# Mutating a nanobody against a DUF1871 protein from Domibacillus

The target is a DUF1871 domain-containing protein from Domibacillus. Its binding site spans two helices and nearby loops, mixing hydrophobic patches with charged side chains.

Target sequence: MNETAQLNFALADVLQAFDPYKAGEGFYETEMADAIFAVHQQEDAVQLAAEIRRIYEHSFDEPMPGGNPIKLAETLLVIKNNSSCSL

Starting nanobody (VHH) sequence: EVQLVESGGGLVQPGGSLTLSCAASGSISRVGLMAWYRQAPGKKRELVAGITARGITFYMDSVKGRFTISRDNAKNSVYLQMNSLRAEDTAVYYCTALVYEEGDGGPVEYWGQGTLVTVSS

A model of the two together, with the target as the first chain:
């Protein structure tokens, strides 16, 4: 629990700066929660990026500026993979 | 565009200490994460430590308790204090930054050129 909670805080903090629709900080709480859940479900950066895009586009009904956020997804997976031991 | 400049690498004895510095310059909008990676000869590049915009830190297991990452937001700089150095810490250390630029939608990852740390008797 403590490692998972600290992991989720780090993921949230990285996601908090992601503002693709220029809506401002605090306008993505639901999307961030869904994205964090997706990080725990995915091992592939391309699939995670597509899922993050889908989550945000569903909320905003607009294509995500910049397309699939592949570098964000890669970063989130690096954080997850370094916060846990091998299976 | 962002430039990352590492400094502080060098030769040190086992058990010694070094402080690596990384200064970010250029058009910096929003930095979501700064991190240190390292690559030893013949090894894969690996994350060493990271620090988020609000100061949450994380470390690879082999450096926990020995290395400390910190950040100076006023200078857009990150530091890696390395204590109790071992031969296995010998590597080129790279500073990285994940930057959210206005209007892009997705962040951009920047890398420094690296600084060599050699731990040898």
């Amino acid at each position: 629990m403590n490692e998972t909670a600290q992991l989720n805080f780090a993921l949230a903090d990285v996601l908090q700066a992601f503002d693709p629709y220029k809506a401002g900080e605090g306008f993505y709480e639901t999307e961030m929660a869904d994205a964090i859940f997706a990080v725990h479900q995915q091992e592939d950066a391309v699939q995670l990026a597509a899922e993050i895009r889908r989550i945000y586009e569903h909320s905003f009904d607009e294509p995500m500026p910049g397309g699939n956020p592949i570098k964000l997804a890669e970063t989130l997976l690096v954080i997850k993979n370094n916060s846990s031991c091998s299976l | 565009e962002v430039q990352l400049v590492e400094s502080g690498g060098g030769l040190v004895q086992p058990g010694g200490s070094l402080t690596l510095s990384c200064a970010a310059s250029g058009s910096i909008s929003r930095v979501g994460l700064m991190a240190w990676y390292r690559q030893a000869p013949g090894k894969k590049r690996e994350l060493v430590a990271g620090i988020t915009a609000r100061g949450i830190t994380f470390y690879m297991d082999s450096v926990k308790g020995r290395f400390t990452i910190s950040r100076d937001n006023a200078k857009n700089s990150v530091y890696l204090q390395m204590n109790s150095l071992r031969a296995e810490d010998t590597a080129v250390y790279y500073c990285t930054a994940l930057v959210y630029e206005e209007g892009d939608g997705g962040p951009v990852e920047y890398w420094g050129q690296g600084t060599l740390v050699t731990v040898s008797s």

Residues are numbered sequentially along each chain, not by an antibody scheme. All structures and binding changes here are computational predictions, not experimental observations.

In the starting complex, the binder's CDR2 loop lies along the first helix. Its T52 and R54 engage target D13, I56 covers target F9 and A10, and the T57 backbone hydrogen-bonds to target Q6. From CDR3, Y100 rests against target A17 and F18. Binder L47, F58, L98 and P107 meet the other helix, between target K71 and N82.

Each design is compared with the parent sequence, meaning the best one so far. Mutations always refer to the binder.

## Design 1: R54T and I56M

The binder with R54T and I56M is predicted to bind far less avidly than the parent sequence. In CDR2, R54 forms a salt bridge with target D13 and a hydrogen bond to target Q16. Threonine is short and uncharged, while methionine puts a more flexible chain over target F9 and A10. The variant cannot be placed reliably on the target, so its contacts are unknown, and either mutation could be responsible.

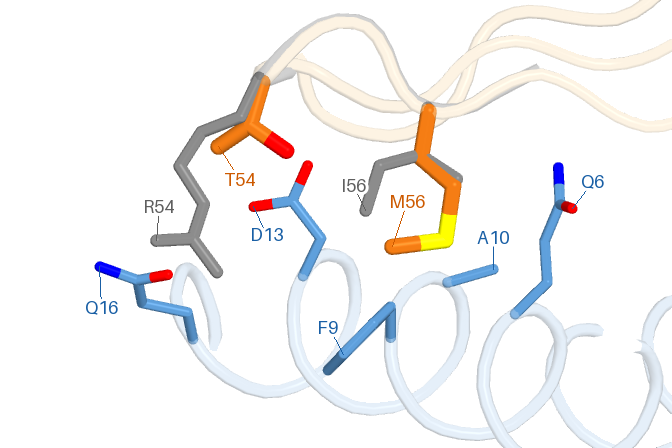
R54T and I56M laid onto the parent's pose, with old side chains in gray, new ones in orange, and target residues including F9, D13 and Q16 in blue. Only one of the repeated predictions is pictured each time, with dashes for its possible hydrogen bonds; some don't hold up in repeat predictions, and the text doesn't count them.

## Design 2: L33K

The model suggests that L33K greatly loosens binding. L33, in CDR1, only grazes target V14 and T75, and no dependable pose emerges with lysine. A plausible cost is holding a charge near hydrophobic surface, which can matter even where the original contact is light.

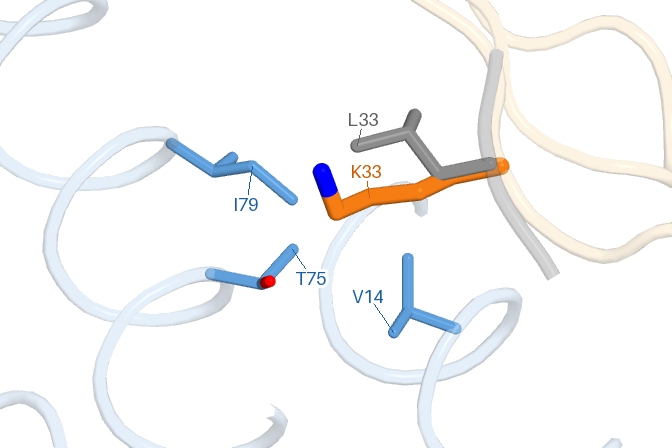
L33K superimposed on the parent's pose beside target V14, T75 and I79.

## Design 3: T52Y, R54H and G105M

If T52Y, R54H and G105M are made, binding is expected to be much poorer. T52 and R54 both hold target D13: tyrosine may be too large for the threonine's space, and histidine lacks arginine's reach and steady charge. G105, in CDR3, only skims the target loops around P20 and P65. The new arrangement is uncertain, and the effects cannot be separated.

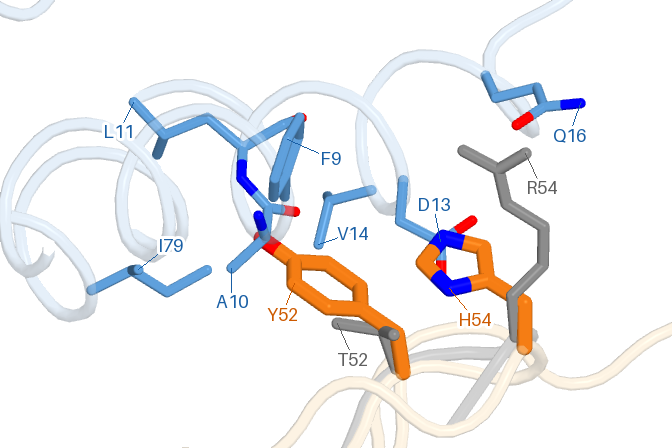
T52Y and R54H laid onto the parent's pose near target A10, D13 and Q16.

## Design 4: R30L, T57I and D104R

Together, R30L, T57I and D104R appear to impair predicted binding severely. In the parent sequence, R30 of CDR1 brushes target Q16 and A17, T57 uses its backbone to reach target Q6, and D104 of CDR3 has no lasting contact. These modest contacts do not explain the loss, and the variant has no reliable pose to inspect.

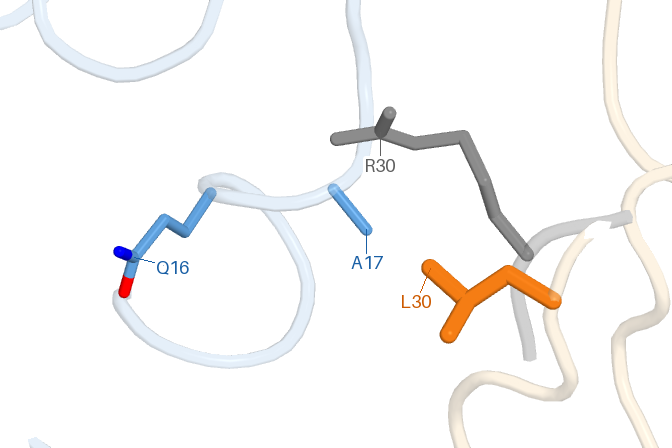
R30L overlaid on the parent's pose beside target Q16 and A17.

## Design 5: F58V and G103D

The binder with F58V and G103D is expected to bind much less avidly. F58, in CDR2, leans on target I79, which the smaller valine may fail to reach. G103, in CDR3, sits at the edge of target K22, where aspartate offers a complementary charge but restricts the backbone. Without a trustworthy pose, either change remains suspect.

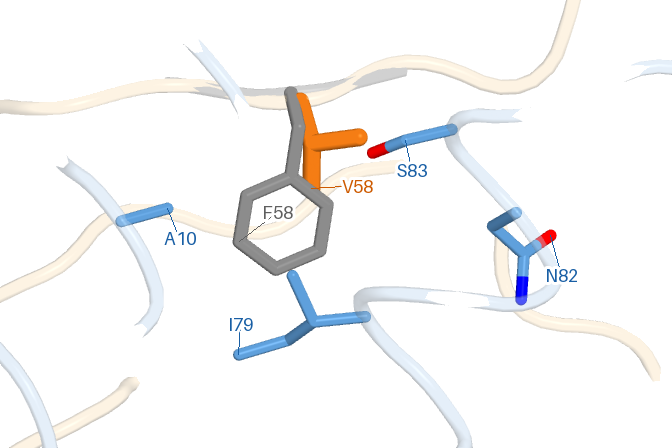
F58V placed on the parent's pose near target A10, I79 and N82.

## Design 6: T52K and R54K

The model suggests that T52K with R54K loosens binding sharply, leaving no well-defined pose. Two lysines might seem suited to acidic target D13. However, T52 offers it a hydrogen bond at close range, and arginine's flat guanidinium group pairs with a carboxylate in a way lysine cannot copy. Geometry probably matters here as well as charge.

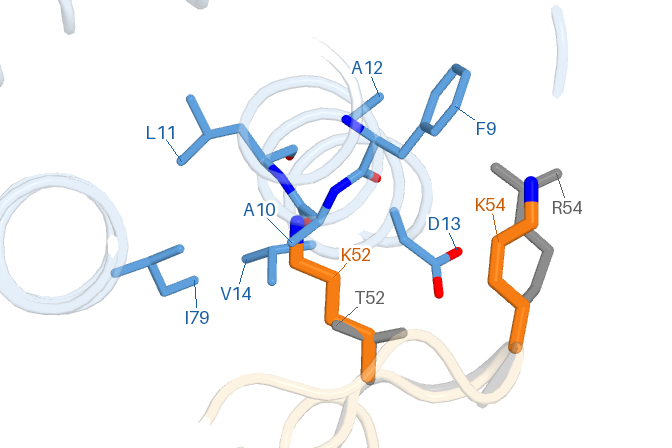
T52K and R54K laid onto the parent's pose around target A10, D13 and V14.

## Design 7: R54Y and I56L

If R54Y and I56L are made, predicted binding is far poorer. Tyrosine cannot supply the salt bridge to target D13, and leucine branches differently from the isoleucine lying on target F9 and A10. The new contacts are unresolved, so losing arginine is a reasonable but unproven explanation.

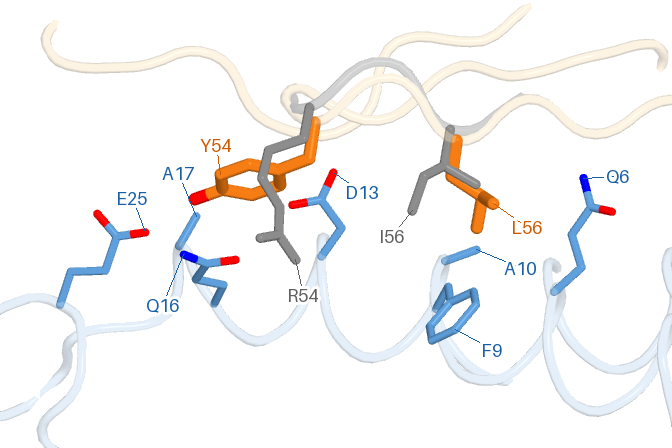
R54Y and I56L superimposed on the parent's pose near target F9, A10, D13 and Q16.

## Design 8: L98Y

L98Y appears to impair binding greatly in the model. L98, near the base of CDR3, sits against target T75. The variant finds no convincing pose, possibly because a long, rigid ring crowds a space that accommodates leucine.

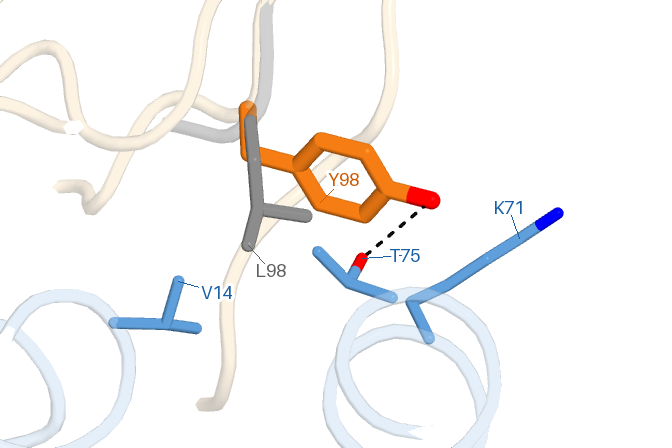
L98Y beside target V14, K71 and T75.

## Design 9: R30F, A53S and R54S

The binder with R30F, A53S and R54S is predicted to bind far less avidly. R30 and A53 make only glancing contacts, the latter with target D13, whereas serine at 54 removes the charge that pairs with that aspartate. This is the likeliest cause, although the pose is uncertain and the other mutations may contribute.

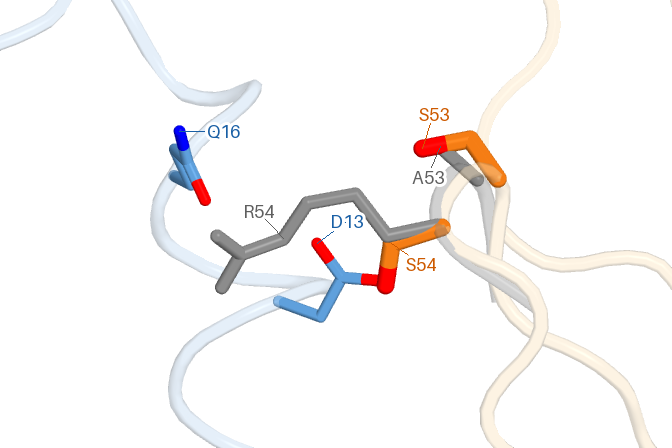
A53S and R54S overlaid on the parent's pose beside target D13 and Q16.

## Design 10: R30H

The modeled complex suggests that R30H tightens binding. Arginine brushes target Q16 and A17, while histidine makes no persistent contact, so the benefit seems indirect. Binder R54 gains a salt bridge with target E25, and binder L98 and Y100 now reach target L72, perhaps through a small shift in how the nanobody sits. This design becomes the parent sequence.

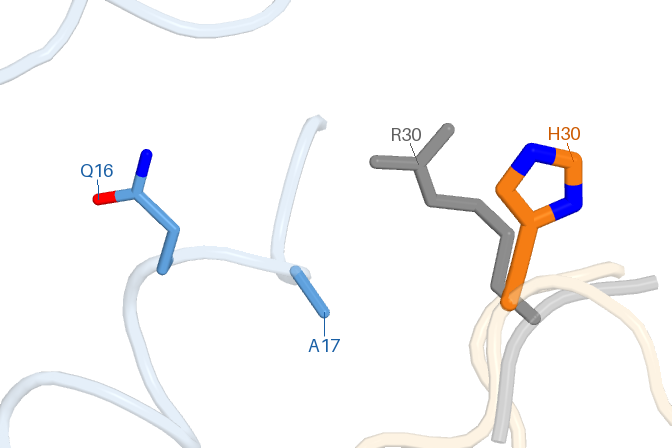
R30H near target Q16 and A17.

## Design 11: T52K, I56F and Y100M

If T52K, I56F and Y100M are made, binding is expected to be much poorer. Lysine removes the hydroxyl that bonds to target D13, and phenylalanine adds bulk at target F9 and A10. Methionine gives up both the ring lying against target A17, F18 and L72 and the hydrogen bond to the target V14 backbone. No reliable pose shows which matters most.

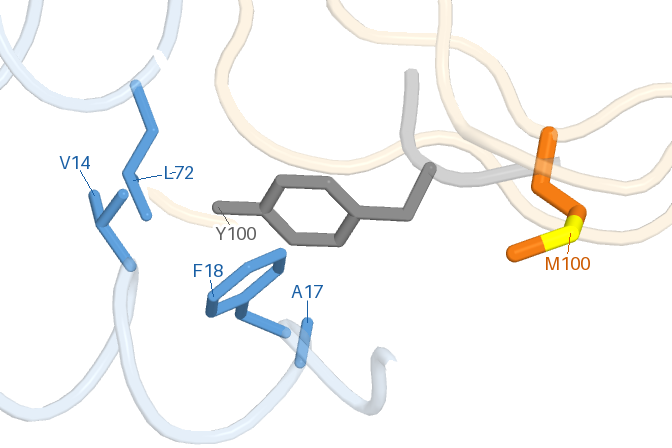
Y100M laid onto the parent's pose among target V14, A17, F18 and L72.

## Design 12: T52N, I56M and F58I

The model suggests that T52N, I56M and F58I loosen binding drastically. Each keeps its polar or hydrophobic character but changes shape, at target D13, F9 and I79 respectively. The variant's placement is unclear, but the result hints that CDR2 needs a close fit as well as the appropriate polarity.

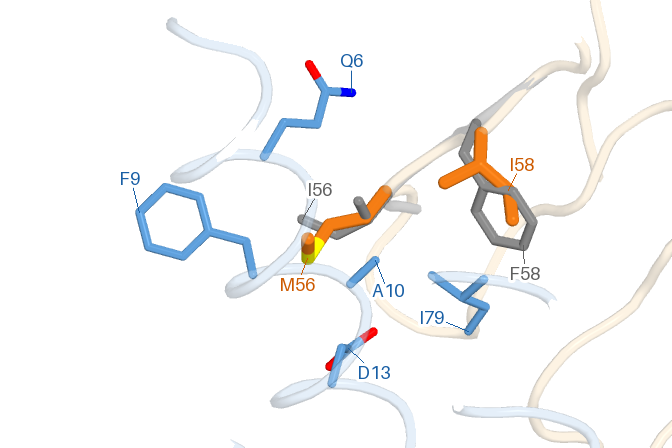
I56M and F58I placed on the parent's pose near target F9, A10 and I79.

## Design 13: Y100F

Y100F appears to impair predicted binding severely. The ring still lies against target A17, F18 and L72, but removing the hydroxyl eliminates the hydrogen bond to the target V14 backbone. Binder L47, R54 and L98 also lose contacts with target N82, E25 and K71 respectively, although binder E109 gains a salt bridge to target K71. In this parent sequence, the hydroxyl may help hold the wider interface in position.

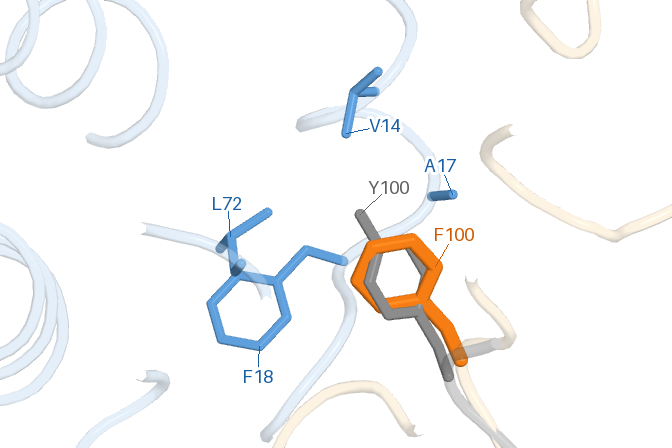
Y100F among target V14, A17, F18 and L72.

## Design 14: T57N

The binder with T57N is predicted to bind less avidly than the parent sequence. The backbone hydrogen bond to target Q6 gives way to a bond with target S86, and binder R54 picks up one with target Q16. Because S86 lies near the target's C terminus, it may be a more mobile and less useful partner than helical Q6.

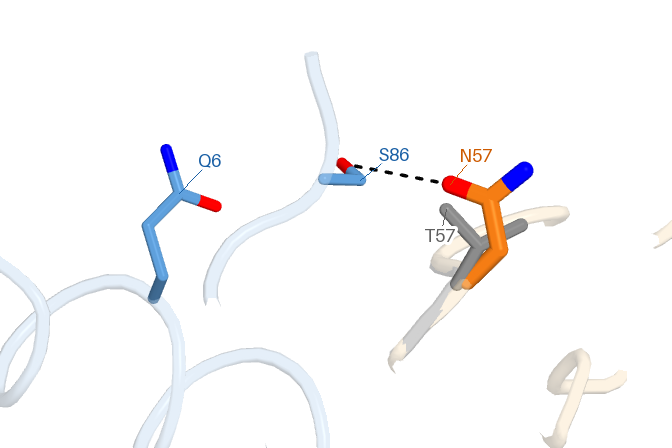
T57N with target Q6 and S86.

## Design 15: H30R and G106D

If H30R and G106D are made, binding is expected to be better. G106, in CDR3, only skims target G66. Aspartate instead nestles against target P69 and K71 and hydrogen-bonds to the backbone of target I70, K71 and L72. These residues begin a helix, where exposed backbone NH groups and a partial positive charge suit a carboxylate.

Binder E109 also gains a salt bridge with target K71. Meanwhile the restored R30 lightly touches target A17, and the contacts gained in design 10 disappear. Capping the helix therefore seems the likelier source of the gain, though G106D is not tested alone. Both mutations pass into the parent sequence.

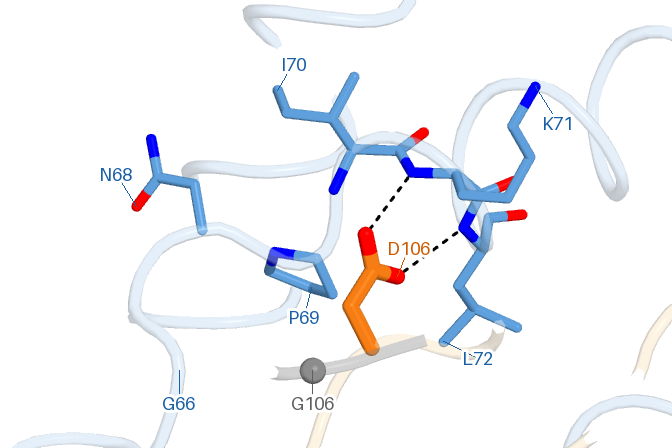
G106D beside target P69, I70, K71 and L72.

## Design 16: Y100W and G105Y

Y100W with G105Y appears to impair binding in the model. Tryptophan keeps contact with target A17 and F18 and adds L72, but loses the bond to the target V14 backbone. Y105 spreads over target P20, K22, P65 and G66, a region glycine hardly engages. The added packing evidently falls short of some cost, perhaps the missing bond or reduced loop freedom.

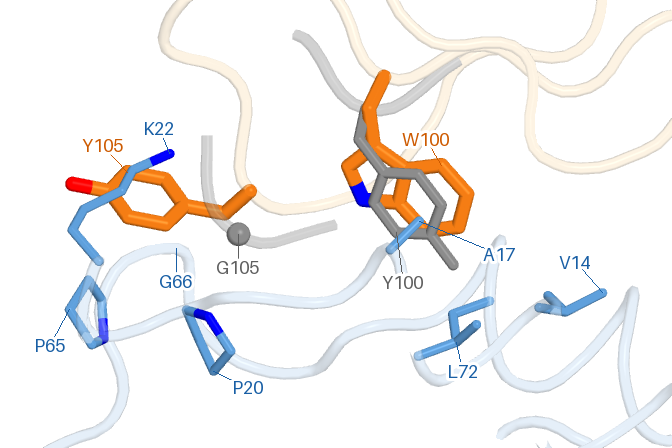
Y100W and G105Y near target V14, A17, P20, P65 and L72.

## Design 17: Y100F, E101S and E102P

The binder with Y100F, E101S and E102P is predicted to bind more avidly. F100 again lacks the hydrogen bond, but now presses against target V14 as well as A17, F18 and L72. Neither glutamate has a stable contact, whereas S101 and P102 lightly touch target D19, and P102 also brushes target K22. Binder G103 gains a backbone-to-backbone hydrogen bond with target D19.

Proline may shape CDR3 for this bond, and removing the glutamates may ease its approach to an acidic residue. The contrast with design 13 suggests that phenylalanine's effect depends on its surroundings, which now also include binder D106 and R30. All three mutations join the parent sequence.

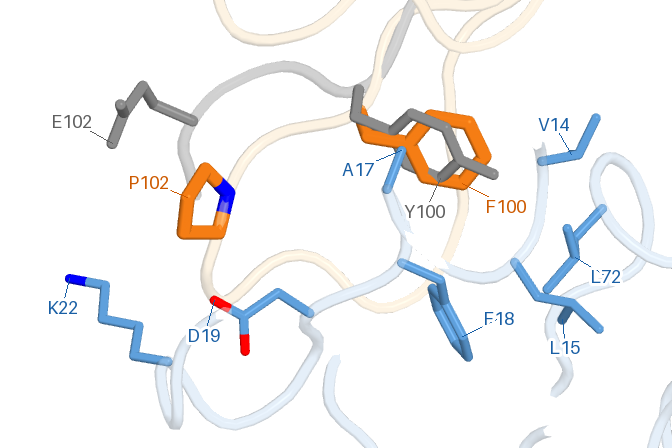
Y100F and E102P among target V14, F18, D19, K22 and L72.

## Design 18: T52N and D104E

The modeled complex suggests that T52N with D104E greatly loosens binding. N52 still touches target D13 but loses threonine's hydrogen bond to it and its packing against target A10. Binder R30, R54 and I56 also lose packing with target A17, D13 and A10 respectively. Position 104 stays peripheral, near target P20 and P65, so T52N is the more probable cause.

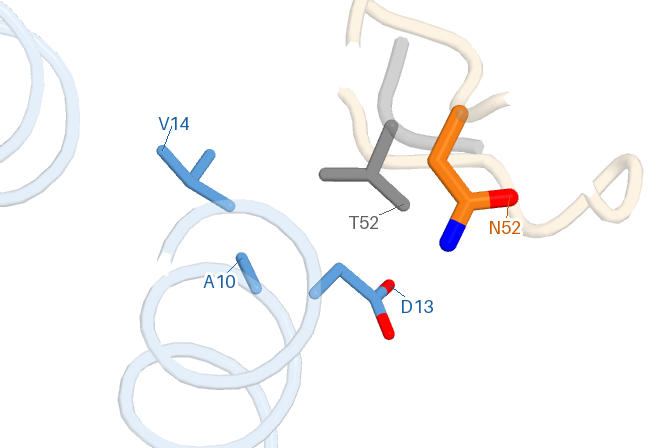
T52N beside target A10, D13 and V14.

## The resulting sequence: Y100F, E101S, E102P and G106D

Design 17 is the best overall, with predicted binding far better than the starting nanobody's. Because position 30 returns to arginine, all its differences lie in CDR3.

Final sequence: EVQLVESGGGLVQPGGSLTLSCAASGSISRVGLMAWYRQAPGKKRELVAGITARGITFYMDSVKGRFTISRDNAKNSVYLQMNSLRAEDTAVYYCTALVFSPGDGDPVEYWGQGTLVTVSS

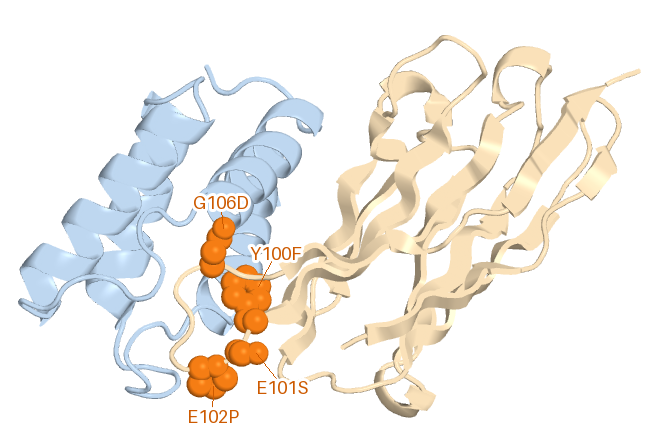
The whole final complex, with the target in pale blue, the binder in pale orange, and side chains that differ from the start as orange spheres.

## What this target wants from a binder

At target D13, the predictions favor a small hydrogen-bonding threonine at binder position 52 and an arginine at 54. Every design replacing either fares far worse, though always with other mutations present. Hydrophobic packing comes from binder I56 on target F9 and A10, F58 on target I79, L98 on target T75, and framework L47 on target V78. Threonine is preferred over asparagine at 57.

In CDR3, the predictions favor aspartate at 106 to cap the helix beginning at target I70, with binder E109 pairing with target K71. Position 100 suits an aromatic ring against target A17 and F18: tyrosine in the original loop, or phenylalanine alongside S101, P102 and D106, where the binder backbone also bonds to target D19.

The predictions argue against lysine at binder position 33, tyrosine at 98, and removing the Y100 hydroxyl without other changes to the loop. They also caution against assuming that similar charge or polarity makes a CDR2 substitution safe.